# Stepwise mutation of a nanobody against rhodocoxin

Target, bacterial rhodocoxin: MPQITYIDSDGNKHQVELPLGATIMEGAVQNDIKGIIAECGGSCMCATCHCYIAEDYLDKLPEMEEEEDEMLEGAVAPRTERSRLGCQVRISNALDGLVVEIPQEQ

Starting nanobody, numbered sequentially along the chain: EVQLVESGGRLVRTGGSLRLSCAASGDTLRNYLVGWFRQAPGKEREVVAEIIVDKGPPWHADFVKGRFTISRDNAKNTVYLQMNSLKPEDTAVYYCAAIPWRFFSDGEFHWGQGTQVTVSS

All structures and changes in binding were computational predictions, not laboratory measurements.

## Step 1: I52L/P57V/D106P

I52L/P57V/D106P was expected to help and became the current lead. In CDR2, where I52 and P57 had made no lasting contact, L52 packed against target L61 and P62, and V57 against target K60. In CDR3, proline removed a negative charge that had sat near target E26. Added packing and relief of repulsion were both plausible causes, but their contributions could not be separated.

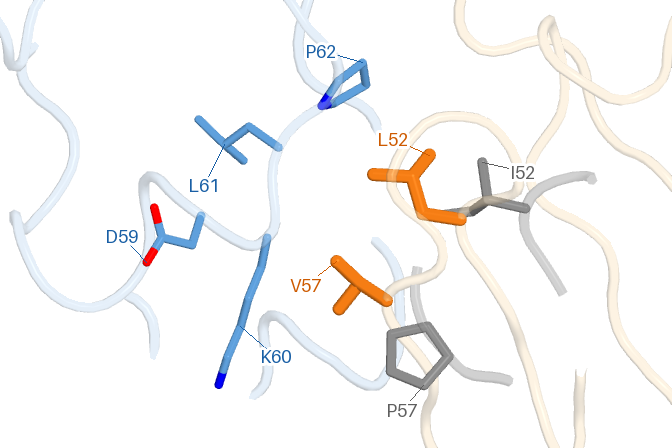
I52L/P57V beside target D59, K60, L61 and P62, with old side chains gray, new ones orange and target residues blue. The close-ups each come from a single predicted structure, whose polar contacts are dashed; only those that persist from model to model count as bonds in the text.

## Step 2: F104G

F104G was predicted to make little difference and was not kept. This CDR3 ring had only grazed target S43 and C44, and glycine brushed target Q88 instead, so there was apparently little packing to lose in this background.

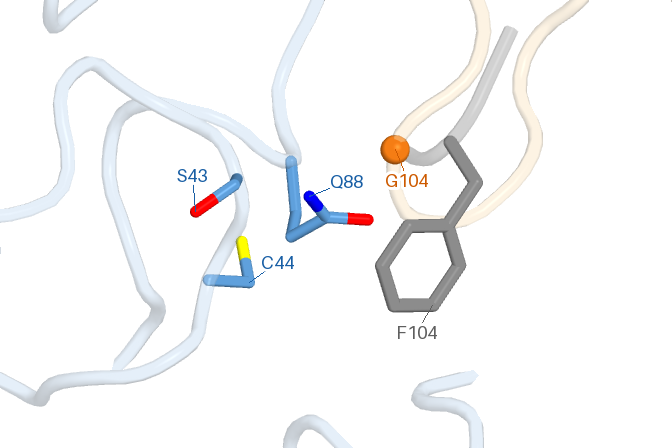
F104G with target S43, C44 and Q88.

## Step 3: R102S/S105R

No real change was expected from R102S/S105R, and the current lead stayed. Serine gave up the CDR3 salt bridge to target E65. R105 only skimmed target R90, to which the S105 backbone had hydrogen-bonded, while binder I99 gained packing there. The contacts did not clearly explain why the losses were tolerated.

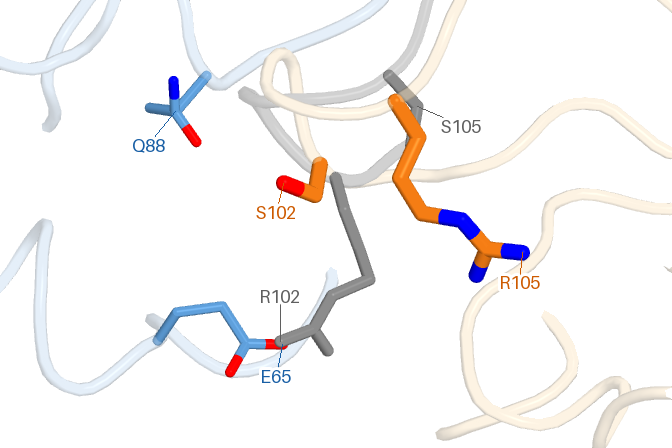
R102S/S105R with target E65 and Q88.

## Step 4: K55R/W101V

K55R/W101V was expected to help, and both mutations were carried forward. In CDR2, arginine kept lysine's hydrogen bond to the target L61 backbone and shifted its packing from target P62 and E63 to D59. In CDR3, the smaller valine still met target P62 and also reached R90, while binder F104 settled against target T23 and Q88. The loop may have seated better with less bulk, though neither mutation was tested alone.

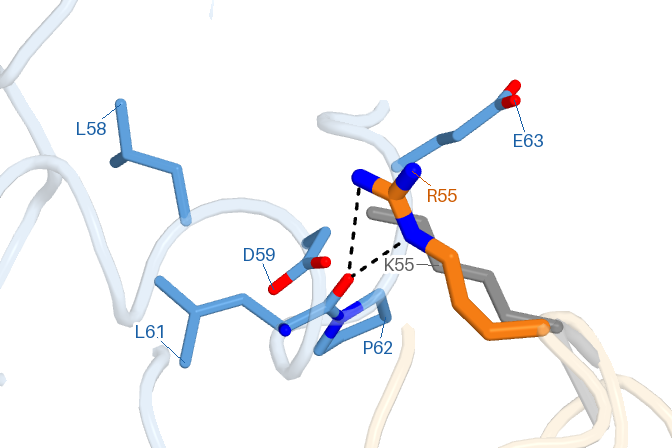
K55R with target L58, D59, L61, P62 and E63.

## Step 5: P58T

Expected to help, P58T joined the current lead. Neither proline nor threonine at this CDR2 position touched the target consistently, and the only gain lay in CDR3, where P106 packed against target G42. Replacing proline may have relaxed the backbone, but direct contacts offered no explanation.

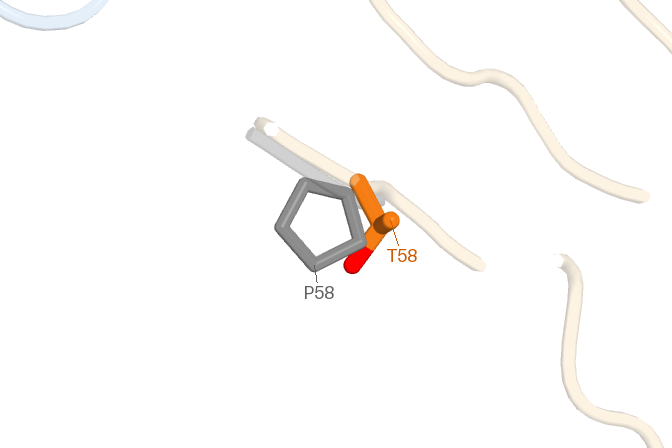
P58T, with no target residue near enough to draw.

## Step 6: R102S

On its own, R102S was expected to hurt and was dropped. Serine lost the salt bridge to target E65, and nearby CDR3 packing loosened: V101 left target R90, and F104 left target T23 and C87. The arginine seemed to steady the loop here. Step 3 may have differed because of S105R or its earlier background.

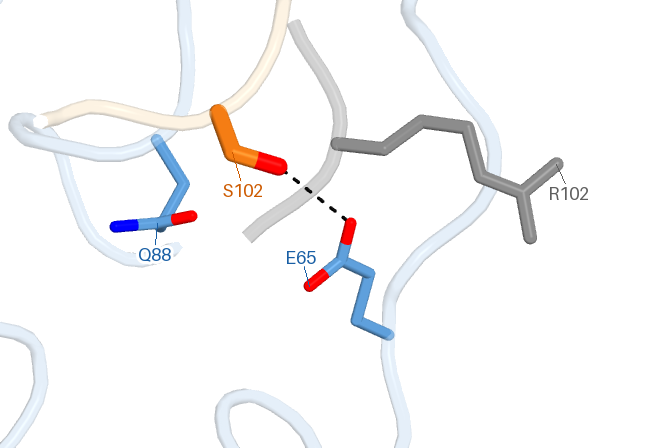
R102S with target E65 and Q88.

## Step 7: R55S

R55S was expected to hurt, so arginine stayed. The short serine lost both the packing against target D59 and the hydrogen bond to the target L61 backbone, suggesting that this CDR2 position needed a donor with a long reach.

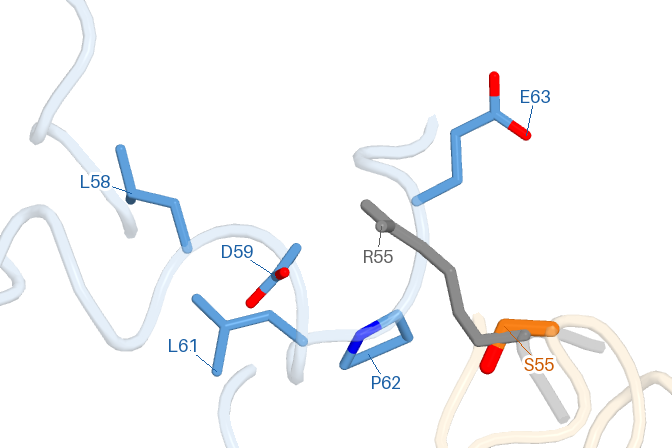
R55S with target L58, D59, L61, P62 and E63.

## Step 8: L33Y

The CDR1 mutation L33Y was set aside because it was expected to hurt. Tyrosine rested against target S92 as leucine had, but binder V101 lost target R90, and binder F103 lost target C44 and E65. The larger ring may have nudged CDR3 out of place.

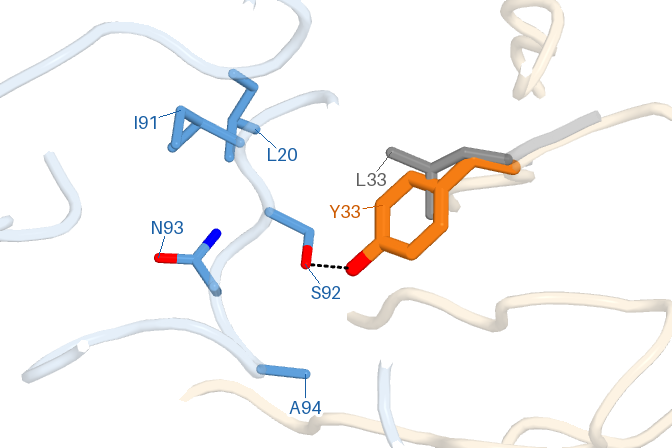
L33Y with target L20, I91, S92, N93 and A94.

## Step 9: V57R/P100Q/F103H

V57R/P100Q/F103H was expected to hurt badly and was discarded. R57 exchanged packing against target K60 for a salt bridge to target D59, and Q100 kept the backbone hydrogen bond to target R90. In CDR3, F103 had lain against target C44, E65 and E67, whereas the more polar histidine made only glancing contact. Binder V101 and F104 also lost partners. Lost packing probably outweighed the new salt bridge, although no single mutation could be blamed.

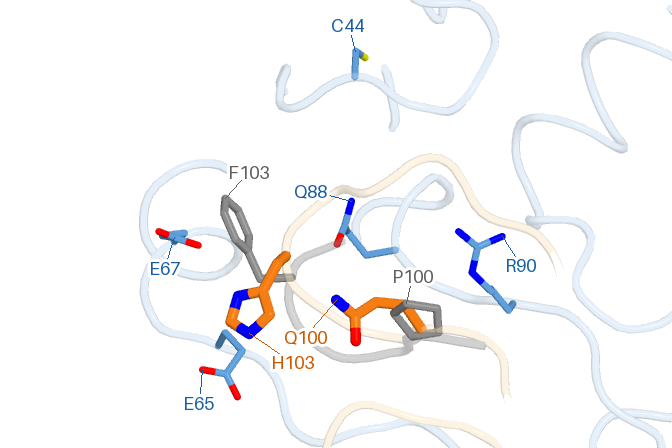
P100Q/F103H with target C44, E65, E67, Q88 and R90.

## Step 10: P100T/V101W/F104G

The CDR3 combination P100T/V101W/F104G was expected to hurt, leaving the current lead in place. T100 preserved the backbone hydrogen bond to target R90, but W101 packed only against target P62. Glycine removed a ring that by now lay across target T23, C87, Q88 and R90, unlike in step 2. Binder R102 also lost its salt bridge, so the cost may have been spread along the loop.

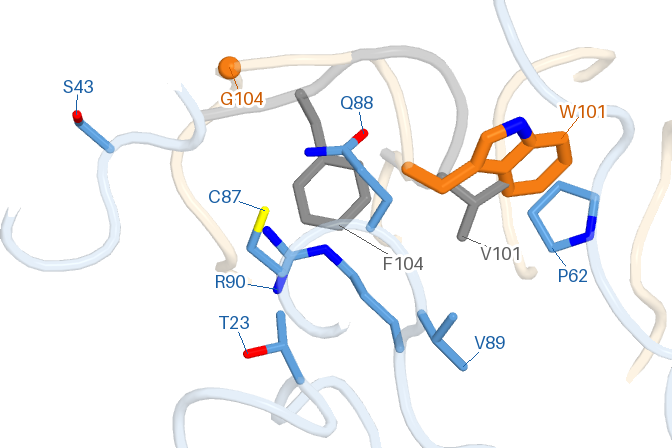
V101W/F104G with target residues including T23, P62, C87, Q88 and R90.

## Step 11: E50N/L52Q/F103S

E50N/L52Q/F103S was expected to hurt severely and was not adopted. In the current lead, E50 of CDR2 hydrogen-bonded to the backbone and side chain of target N93, L52 covered target L61 and P62, and F103 met target C44, E65 and E67. The variant could not be placed reliably on the target, so its contacts were unknown. Shortening the glutamate while making both hydrophobic residues polar may have weakened several anchors together.

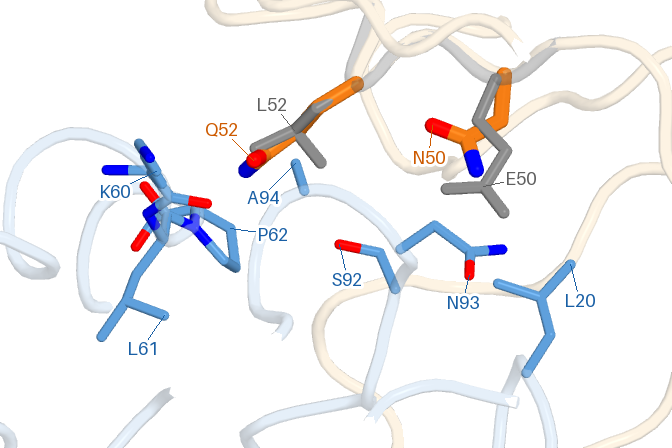
E50N/L52Q laid onto the earlier design's pose, with target residues including L20, L61, P62 and N93.

## Step 12: P100S

P100S looked neutral in the prediction, and proline was retained. The hydrogen bond to target R90 came from the CDR3 backbone and survived, as it had with glutamine and threonine. Binder V101 and F104 lost some packing, perhaps offset by new contacts from F103 to target E65, E68 and Q88.

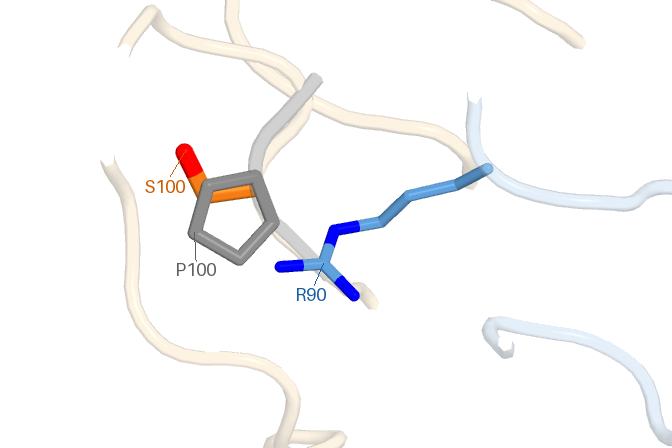
P100S with target R90.

## Step 13: V101F/F104G

Together, V101F/F104G were expected to hurt, and neither was kept. F101 retained valine's partners, target P62 and R90. G104 kept the backbone hydrogen bond to target Q88 but none of the ring's packing, and binder R102 lost its salt bridge to target E65. As in step 10, a ring at 101 apparently could not make up for one removed at 104.

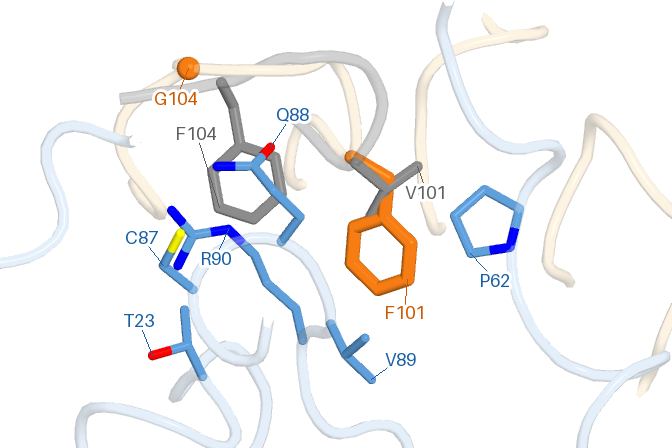
V101F/F104G with target T23, P62, C87, Q88, V89 and R90.

## Step 14: W59Y/R102Y/F109V

W59Y/R102Y/F109V was expected to hurt greatly and was rejected. In CDR2, the smaller Y59 kept target N93 but lost A94. In CDR3, Y102 lay against target E65 without the charge for a salt bridge, and V109 no longer reached target L20. Each mutation removed an interaction, so any of them could have contributed.

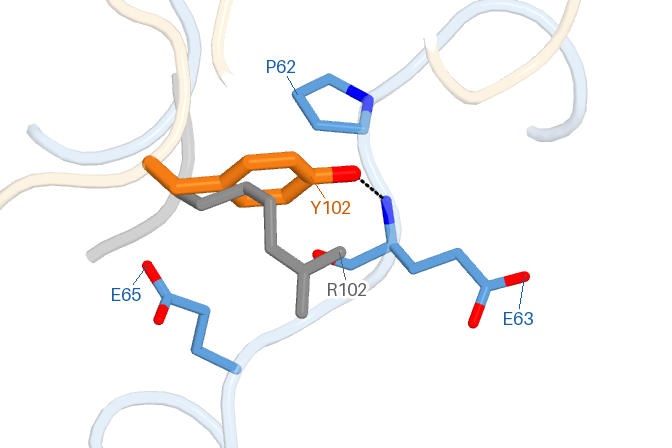
R102Y with target P62, E63 and E65.

## Step 15: V57W

V57W was expected to hurt, and valine remained in CDR2. Tryptophan kept the packing against target K60 and extended to target A94, but binder W59 lost its own contact with A94. The bulky rings may have competed for the same surface.

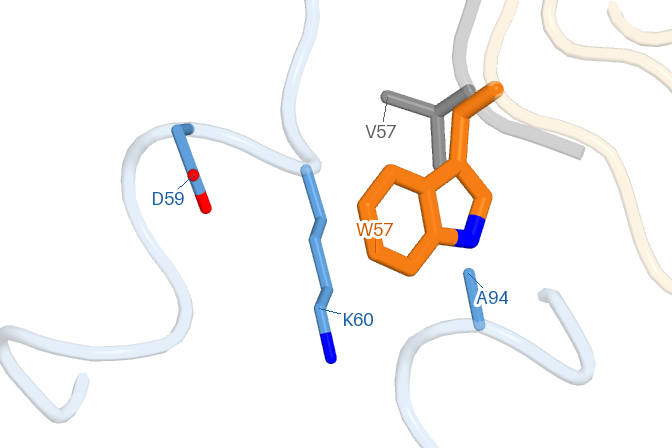
V57W with target D59, K60 and A94.

## Step 16: L33I/E50M/G107K

L33I/E50M/G107K, expected to hurt substantially, went no further. The nanobody adopted a different pose. I33 met target I37 instead of S92, M50 only brushed target I37 and C40, and K107 in CDR3 formed a salt bridge with target E26. Methionine could not reproduce glutamate's hydrogen bonds to target N93, which may have released the original pose, though the other mutations could also have driven the shift.

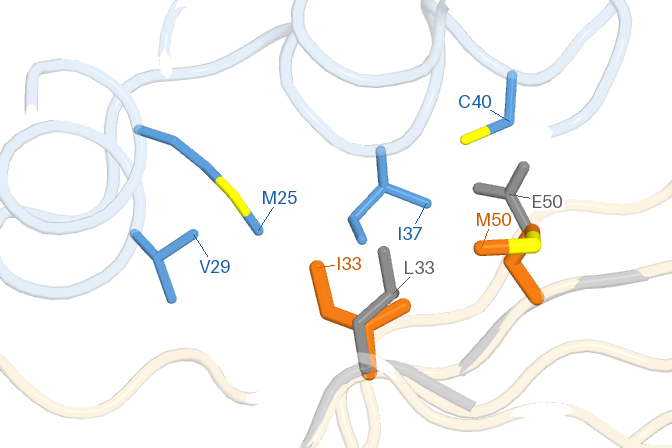
L33I/E50M with target M25, V29, I37 and C40, the old binder laid onto the new pose.

## Step 17: R55Y

R55Y was expected to hurt a great deal and was not kept. Tyrosine packed against target P62 and E63 and hydrogen-bonded to the E63 backbone, abandoning arginine's contacts with target D59 and L61. Taken with R55S and the original lysine, this suggested a preference for a long, flexible, positive side chain beside this acidic stretch. The contacts did not explain why tyrosine cost more than serine.

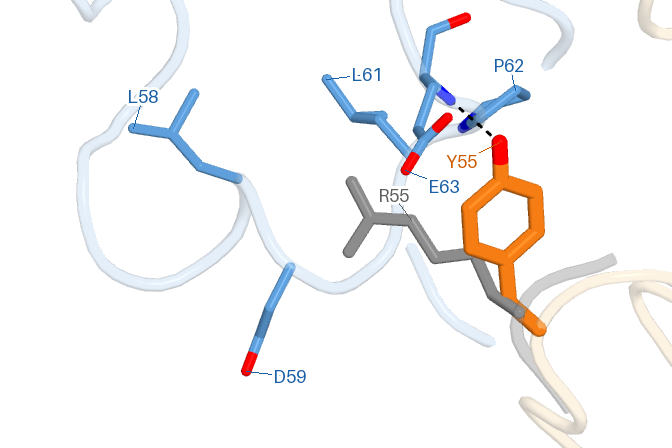
R55Y with target L58, D59, L61, P62 and E63.

## The final design and what the predictions favored

The best design was the lead from step 5, carrying I52L/K55R/P57V/P58T/W101V/D106P. Its interface was modelled with confidence, and it was predicted to bind far better than the starting nanobody.

Final sequence: EVQLVESGGRLVRTGGSLRLSCAASGDTLRNYLVGWFRQAPGKEREVVAEILVDRGVTWHADFVKGRFTISRDNAKNTVYLQMNSLKPEDTAVYYCAAIPVRFFSPGEFHWGQGTQVTVSS

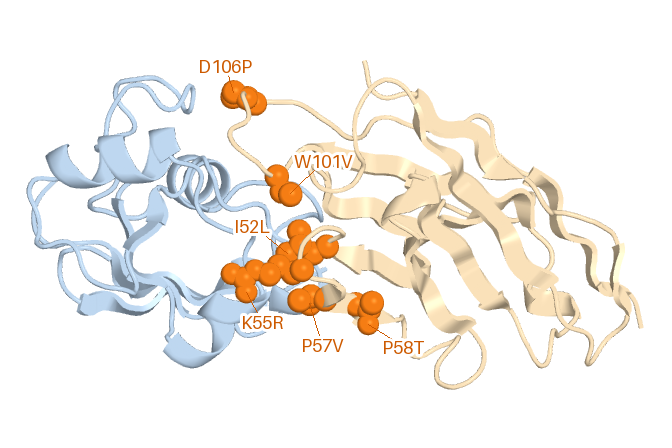
The whole final complex, with the target pale blue, the binder pale orange and side chains that differ from the start as orange spheres.

In CDR2, the predictions favored a hydrogen-bonding glutamate at 50 facing target N93, aliphatic residues at 52 and 57 against target K60 to P62, and tryptophan at 59 over target N93 and A94. The clearest evidence came from single mutations, which supported arginine at 55 reaching the target L61 backbone, valine over tryptophan at 57, and threonine over proline at 58 despite its lack of contact.

In CDR3, they favored a compact hydrophobic residue at 101 against target P62 and R90, a positive charge at 102 for target E65, and phenylalanines at 103 and 104, the latter lying across target T23, C87, Q88 and R90. The value of R102 and F104 appeared to depend on the surrounding sequence. Position 100 bonded through its backbone and tolerated serine, while binder F109 and framework F37 covered the hydrophobic target L20.

The predictions argued against large aromatics at binder positions 33, 55 and 57, and against a short side chain at 55. Less firmly, since these changes came in combination, they also disfavored replacing E50, making 52 or 103 polar, and keeping an acid at 106 near target E26. New salt bridges did not rescue variants that had lost established packing or hydrogen bonds.